A loop lysine stands out at the binding site on Sm protein F, where it lies beside a tryptophan and near a patch of hydrophobic and aromatic side chains. The target, from Opisthokonta, belongs to the Sm ring of spliceosomal particles, and the binder is a helical minibinder of 92 residues. All structures and effects described here are computed, and none is measured in an experiment.

Target sequence: MPDFPVNPKPFLQQQIGKKVLIRLKWGLEYKGFLVSTDSYMNFQLANTEEIQDGKSNGTLGEVFIRCNNVLYLRELNEEE

Starting binder: SYLLRQIERLTDEAARAVARIAARVAAGSPANDPAIDRLIEQIRQIAFEVDDYDDRVRRRYAGDPAKLRRLEELLARFREVMLPLYIALNRR

Structure prediction before any mutation:
């Protein structure tokens, strides 16, 4: 079976332990370390910063993000 | 069911939009490509519509496990269609 894009869930597993940005379809963004994901593609982040309109709303610690709110997830580079 | 079919239709539309983003990224489109931005906005609007139909199915078929199981299958497919978007955006 060709993997791309047929089996994209290993991509999510590879992100565990990495700093990611999750953008919600509502416009909010969360930057944090990906602790876990499940088969529904819900996400748990640690050391999470909430960003709204490009401005930090502060740090929230651990955050659980329900899959239906996620527009996309991407790995953050060194610039943050 | 009409409501369930709409989630399926919207999933197909999202898949096509994601494929167009992936193709533009593979072709080396610049980071600020407005066509990619418009496609992301289209996908965002589709995701809101899927949410609306999700709510309507749950209200209409409360207590109908077969319909709710089918709903979960369609929502899982929608989430799977969205994963190539994540991959494409990470490769930019």
């Amino acid at each position: 079976m060709p993997d791309f894009p047929v089996n994209p869930k290993p991509f999510l597993q590879q992100q565990i332990g990495k700093k990611v940005l999750i953008r919600l379809k509502w416009g909010l963004e969360y930057k944090g370390f990906l602790v876990s994901t499940d088969s529904y593609m819900n996400f748990q982040l640690a050391n999470t910063e909430e960003i709204q309109d490009g401005k930090s709303n502060g740090t929230l610690g651990e955050v659980f993000i329900r899959c239906n709110n996620v527009l996309y997830l991407r790995e953050l580079n060194e610039e943050e | 069911s009409y409501l369930l079919r709409q989630i399926e239709r919207l999933t197909d539309e999202a898949a096509r939009a994601v494929a167009r983003i992936a193709a533009r990224v593979a072709a080396g489109s610049p980071a600020n490509d407005p066509a990619i931005d418009r496609l992301i906005e289209q996908i965002r609007q589709i995701a809101f519509e899927v949410d609306d139909y999700d709510d309507r199915v749950r209200r209409r078929y409360a207590g109908d496990p077969a319909k709710l199981r089918r709903l979960e299958e369609l929502l899982a497919r929608f989430r799977e269609v969205m994963l190539p978007l994540y991959i494409a955006l990470n490769r930019r």

The lysine is the target's Lys25. From binder helix 2, Arg44 hydrogen bonds to its backbone, Asp51 forms a salt bridge with it, and Phe48 lies against it and the neighbouring Trp26. Ile40 and Arg44 also touch the target's Leu71. Binder helix 3, from Arg79 to Asn90, covers a surface that includes the target's Phe11, Leu12, Tyr40, Met41 and Tyr72. Each mutant is compared with the parent sequence, meaning the best design up to that point.

With R44V and F48Q together in helix 2, predicted binding is much weaker. In the parent, Arg44 holds the backbone of target Lys25 and rests on Leu71, while Phe48 covers Lys25 and Trp26. The mutant cannot be placed on the target with confidence. Valine has no side-chain hydrogen bond donor and glutamine has no ring, so either could loosen the hold on this loop. Both substitutions are dropped.

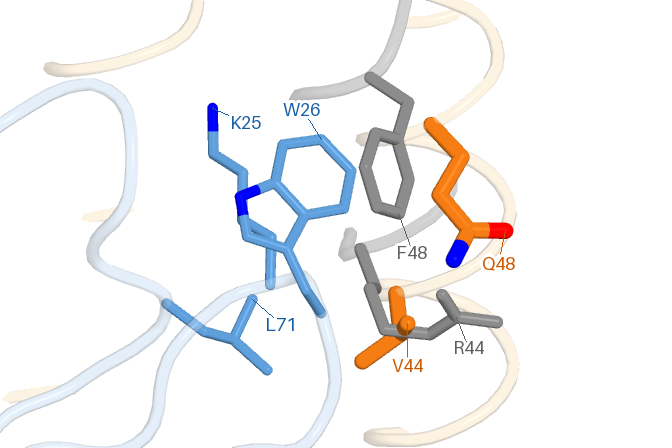
R44V and F48Q near target Lys25, Trp26 and Leu71, with old side chains in gray, new ones in orange and target residues in blue. Only one of the repeated predictions is pictured each time, with dashes for its possible hydrogen bonds; the text counts only contacts that most of the models share.

The helix 2 mutant A47K ranks higher. Ala47 only grazes target Lys25, whereas the longer lysine lies against both Lys25 and Asn68. Its methylene groups probably fill space that alanine leaves empty, enough to offset a second positive charge nearby and the loss of binder Arg79's contact with target Cys67. This mutant becomes the parent sequence.

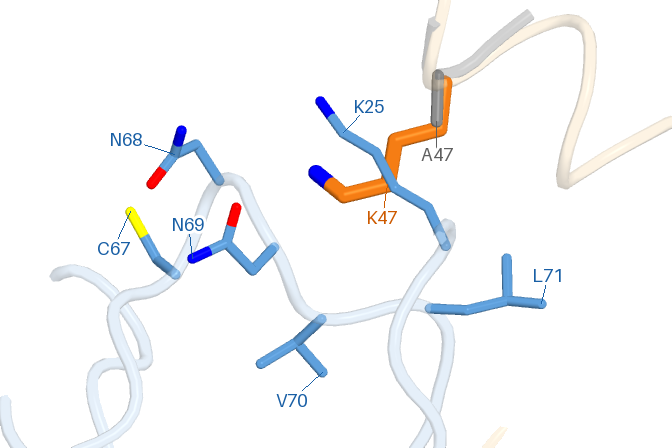
A47K with target Lys25, Cys67, Asn68 and Leu71.

Combining F48E in helix 2 with R79K in helix 3 puts the design far behind in the prediction. No reliable complex is found. Glutamate replaces the ring that covers target Lys25 and Trp26, and lysine removes the flat guanidinium group from a side chain that lies on target Tyr40 and Met41. The pair does not show which matters more, and neither is kept.

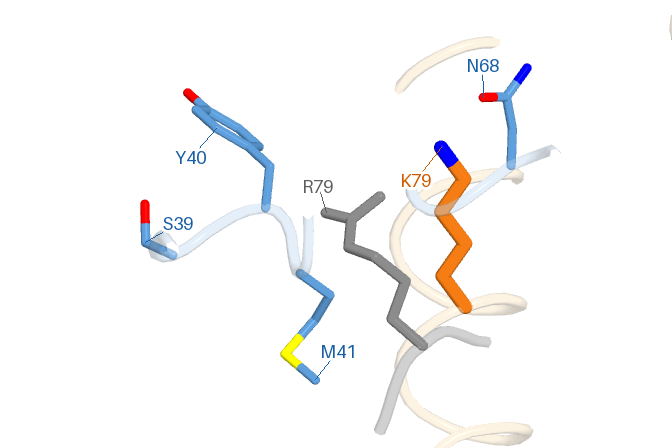
R79K with target Ser39, Tyr40, Met41 and Asn68.

M82K, in helix 3, is expected to be a much weaker binder. Met82 makes only light contact with target Leu71 in this parent, yet the lysine mutant has no convincing binding mode. A charge may be hard to accommodate so near the hydrophobic strand, even where the original contact is slight. Methionine stays.

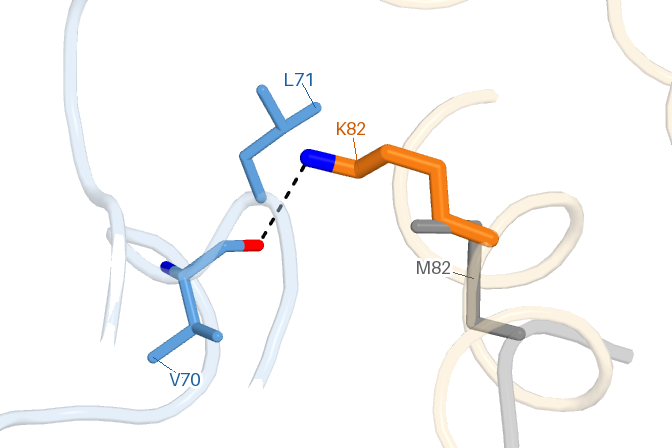
M82K beside target Val70 and Leu71.

I40F in helix 2 ranks far lower. Ile40 just brushes target Leu71 and Tyr72, and with phenylalanine the model no longer settles on a dependable arrangement. Those faint contacts do not explain so large an effect. The parent sequence is unchanged.

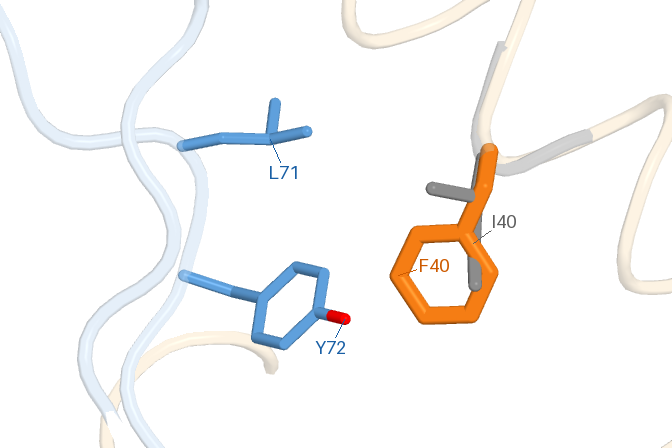
I40F, laid onto the parent's pose, with target Leu71 and Tyr72.

Near the end of helix 3, L89Y makes predicted binding weaker. Leu89 sits against target Tyr72, while the tyrosine touches Arg74 instead, and binder Tyr86 loses its contact with target Phe11. The larger ring seems to trade a well-fitted hydrophobic contact for a less useful one, so leucine is retained.

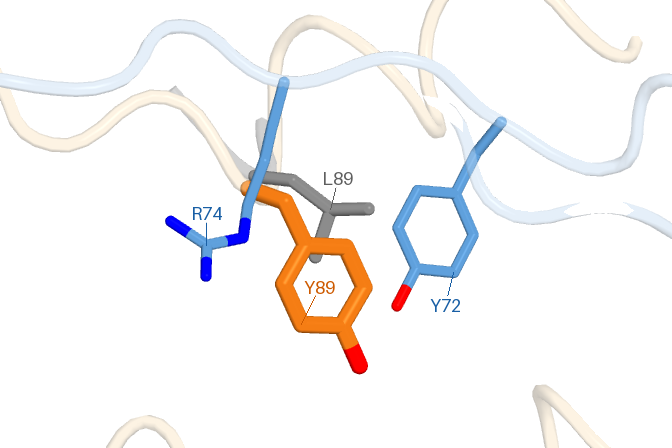
L89Y with target Tyr72 and Arg74.

R20E, in helix 1, comes out ahead in the prediction. Neither arginine nor glutamate has a lasting contact with the target here, so the contacts offer no explanation. The charge reversal could act indirectly, through the binder's own helices or its overall charge. Glu20 joins Lys47 in the parent sequence.

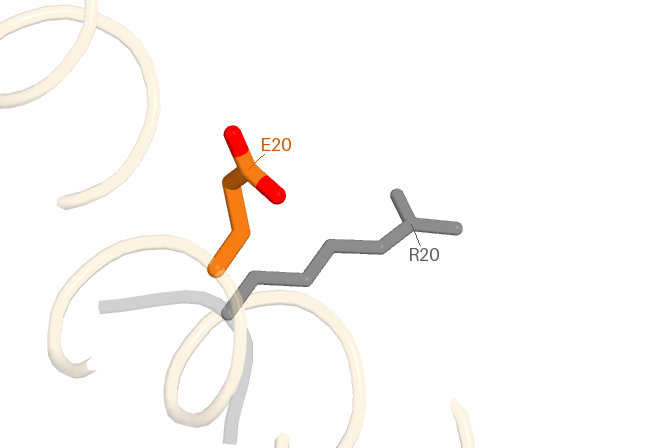
R20E, with no target residue close enough to be drawn.

K47I in helix 2 is expected to bind far more weakly. In the current parent, Lys47 lies against target Lys25 and Asn68 and hydrogen bonds to the backbone of Cys67 and Asn68. Isoleucine cannot make those bonds, which may be why this mutant yields no trustworthy complex. It is not carried forward.

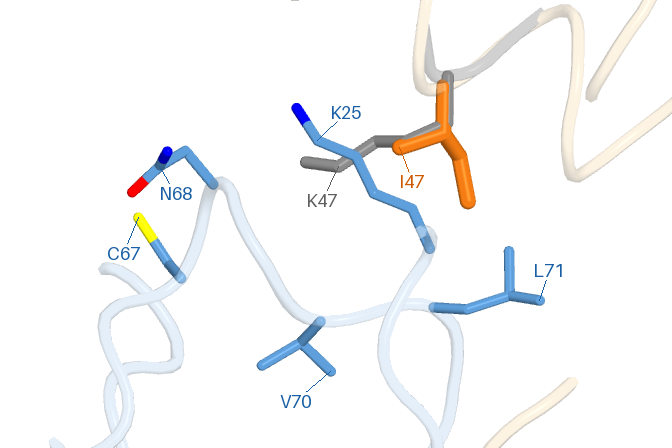
K47I, laid onto the parent's pose, with target Lys25, Cys67, Asn68 and Leu71.

When K47I is paired with P84A in helix 3, predicted binding is stronger. Ile47 gives up the lysine's contacts with target Cys67 and Asn68 and nestles against Lys25 and Leu71. Binder Ile40 now rests on target Leu71 and Tyr72, and binder Tyr86 gains a contact with target Val70. Position 84 has no steady contact as either proline or alanine.

Since K47I alone fares so badly, P84A makes the difference in this background, although it is not tested by itself. Proline interrupts a helix's backbone hydrogen bonds, so alanine may let helix 3 take a more regular shape that suits the new hydrophobic fit. The parent sequence now carries Glu20, Ile47 and Ala84.

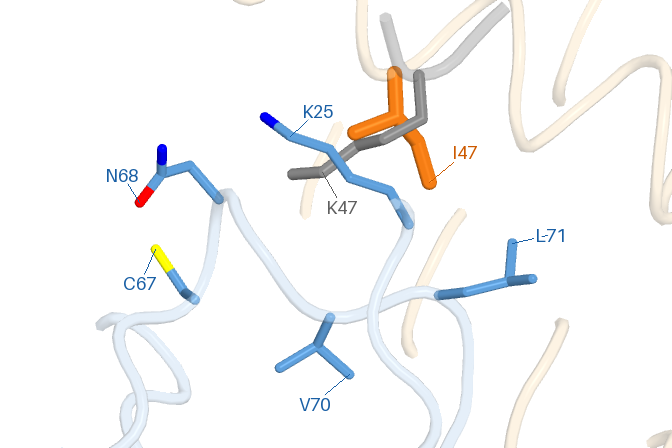
K47I with target Lys25, Asn68, Val70 and Leu71.

L83P, in helix 3, falls far behind in the prediction. Leu83 fits among target Pro8, Leu12 and Met41, and proline keeps Pro8 and Met41 but loses Leu12. The whole binder shifts, bringing its Asp12, Ala15 and Glu80 against the target's N-terminal Met1 or Phe4. Meanwhile Ile47 leaves target Leu71, Phe48 leaves target Lys25, and the Asp51 salt bridge breaks. A smaller side chain and a distorted helix are both plausible causes, and Leu83 stays.

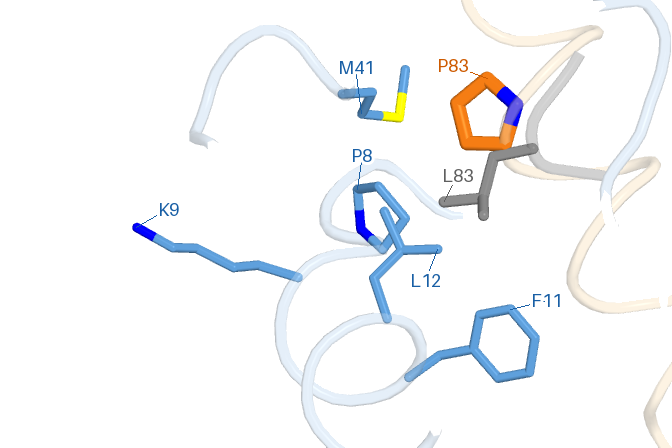
L83P with target Pro8, Leu12 and Met41.

The double mutant I47L and N90R, with a substitution in each contacting helix, ranks lower. Leu47 touches target Lys25 and Leu71 just as isoleucine does. Arg90 remains on target Phe11 but lacks the asparagine's contact with Arg74 and its hydrogen bonds to the backbone of Leu73 and Glu75. Binder Ile40 also loses target Tyr72. The missing hydrogen bonds are the likelier cause, but the two substitutions are not separated, and both are discarded.

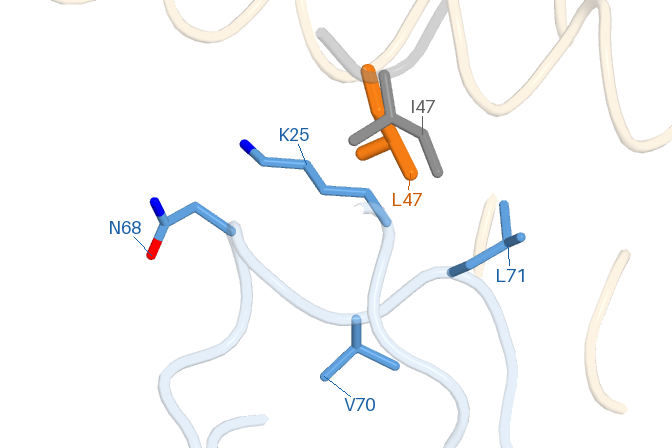
I47L with target Lys25, Asn68, Val70 and Leu71.

Y86F in helix 3 leaves predicted binding about the same. Phenylalanine covers target Met41, Val70, Tyr72 and Leu73, as tyrosine does. This suggests that the ring does the work and the hydroxyl adds little. With no clear gain, the parent keeps Tyr86.

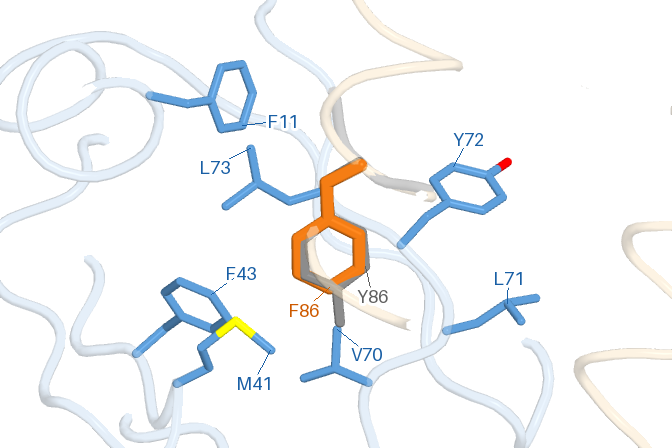
Y86F among target Met41, Val70, Tyr72 and Leu73.

M82L, also in helix 3, ranks roughly level with the parent sequence. Met82 now lies on target Leu71, while leucine only skims Val70. Taken with the lysine mutant, this suggests that staying nonpolar matters more here than any particular contact. Methionine is kept.

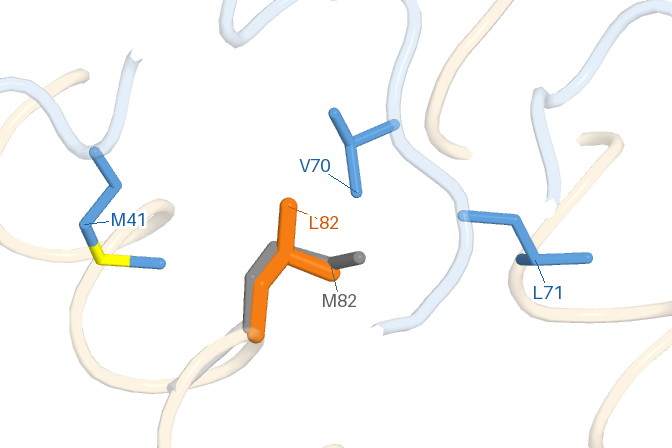
M82L near target Met41, Val70 and Leu71.

The helix 3 mutant R79W is expected to be a weaker binder. Arg79 stretches along target Tyr40 and Met41, whereas tryptophan lies against Cys67 and Asn68, and binder Met82 loses its contact with target Leu71. The rigid indole apparently cannot follow the path of the long, flexible arginine. The substitution is dropped.

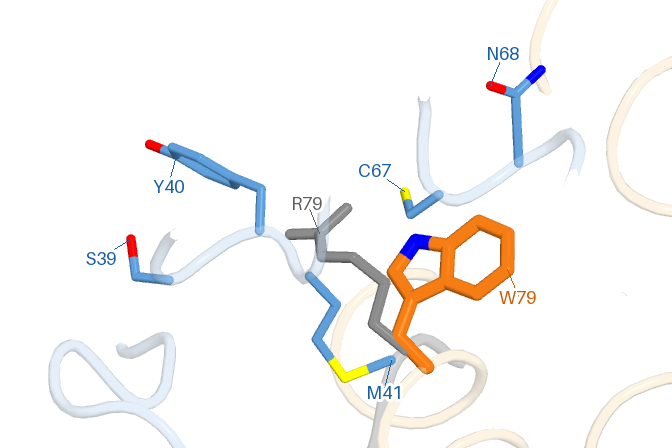
R79W with target Tyr40, Met41, Cys67 and Asn68.

I40F, made in helix 2 of the current parent, has little effect on predicted binding. Phenylalanine takes over the isoleucine's contacts with target Leu71 and Tyr72. Binder Ile43 gains a contact with target Leu71 as Arg44 loses one, and binder Asp51 reaches target Asn68. The same substitution ranks far lower before Glu20, Ile47 and Ala84 are present, so tolerance for the ring evidently depends on the surrounding sequence. Ile40 remains in the parent.

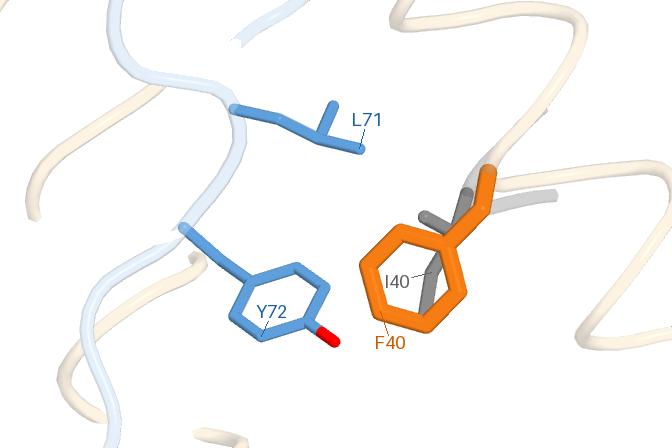
I40F against target Leu71 and Tyr72.

With Y86W in helix 3, the design comes out about even in the prediction. Tryptophan keeps target Met41, Val70 and Tyr72, loses Leu73, reaches Leu12 and Phe43, and hydrogen bonds to the backbone of Leu71. Elsewhere, binder Ile40 loses target Tyr72 and binder Asn90 loses target Arg74. The gains and losses may cancel, and the parent sequence is unchanged.

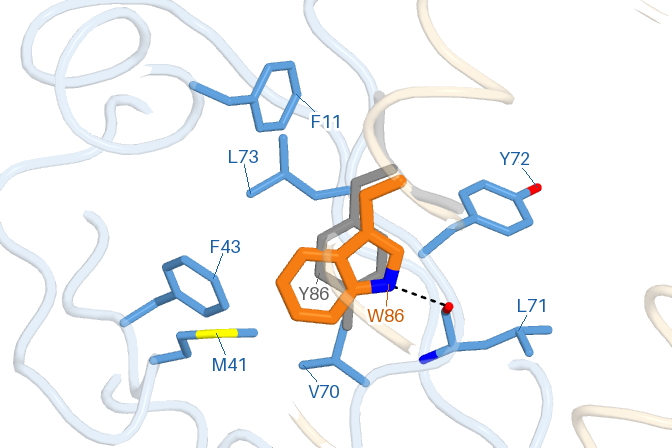
Y86W among target Met41, Phe43, Val70, Leu71, Tyr72 and Leu73.

Predicted binding is much weaker for R79V in helix 3. Arginine's contacts with target Tyr40 and Met41 give way to a complex that cannot be modelled with confidence. Valine is probably too short to reach that surface, and its branched shape is less favorable in a helix. Since tryptophan also does worse, hydrophobicity alone seems a poor replacement for arginine, which stays.

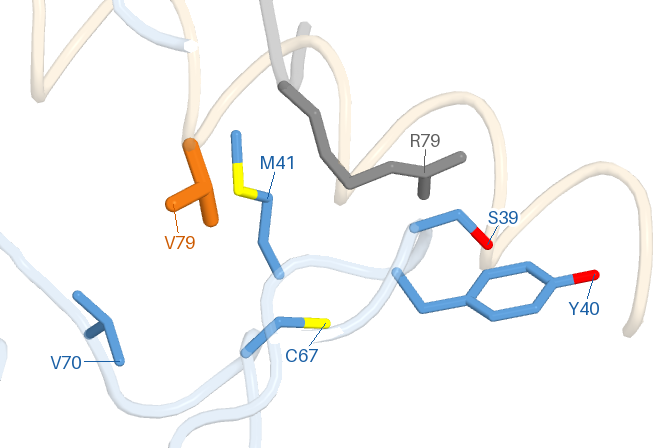
R79V with target Ser39, Tyr40, Met41 and Cys67.

R44Y in helix 2 ranks far below the parent sequence. Arg44 lies on target Lys25 and Leu71 and bonds to the Lys25 backbone, and the tyrosine mutant finds no well-defined place on the target. A stiff ring probably cannot present a hydrogen bond donor where the flexible arginine does. This single substitution shows that position 44 is sensitive even with Phe48 intact, and it is not kept.

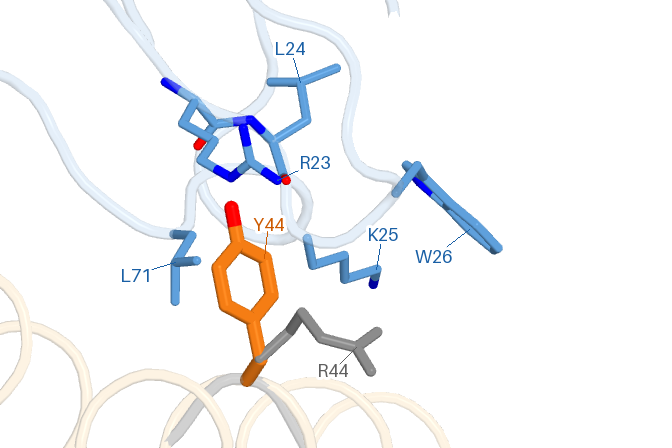
R44Y, laid onto the parent's pose, with target Lys25, Trp26 and Leu71.

L83Q in helix 3 is expected to be a far weaker binder. It puts a polar amide where leucine meets target Pro8, Leu12 and Met41, and the predicted binding mode becomes uncertain. Glutamine is comfortable in helices, so this result and the proline mutant together point to a need for a full-sized hydrophobic side chain. Leucine is retained.

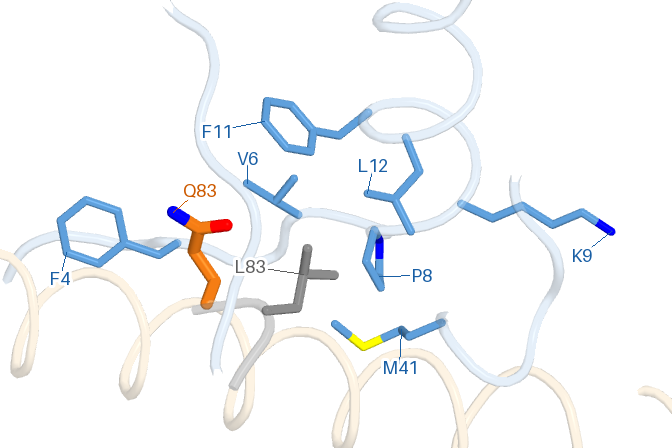
L83Q with target Pro8, Phe11, Leu12 and Met41.

The best design overall differs from the start by R20E, A47I and P84A. It ranks far higher than the starting binder, and its interface is predicted with confidence.

Final binder: SYLLRQIERLTDEAARAVAEIAARVAAGSPANDPAIDRLIEQIRQIIFEVDDYDDRVRRRYAGDPAKLRRLEELLARFREVMLALYIALNRR

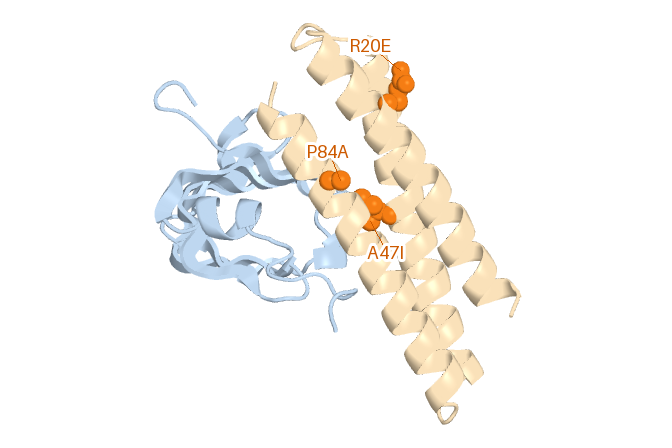
The whole final complex, with the target in pale blue, the binder in pale orange and the side chains that differ from the start as orange spheres.

Against the target's Lys25 loop, the predictions favor a binder with arginine at position 44 to bond to the backbone and a side chain larger than alanine at 47. Isoleucine serves best there, but only alongside Ala84, while lysine works with Pro84. Asp51 supplies a salt bridge and Phe48 covers target Lys25 and Trp26, although neither is tested by a single substitution.

Along the target's hydrophobic surface, the predictions favor leucine at binder position 83 against Pro8, Leu12 and Met41, and a long arginine at 79 along Tyr40 and Met41. Position 86 accepts tyrosine, phenylalanine or tryptophan about equally. Nonpolar side chains suit positions 40 and 82 near target Leu71, and leucine suits 89 on target Tyr72. Asn90 ties the end of helix 3 to the backbone of target Leu73 and Glu75, and Ile87 rests on target Phe11. Away from the contacts, glutamate is favored over arginine at binder position 20.

The predictions argue against tyrosine at binder positions 44 and 89, valine or tryptophan at 79, lysine at 82, and proline or glutamine at 83. They also disfavor Ile47 or Phe40 in the backgrounds that still carry Pro84, so a substitution is best judged together with the sequence around it.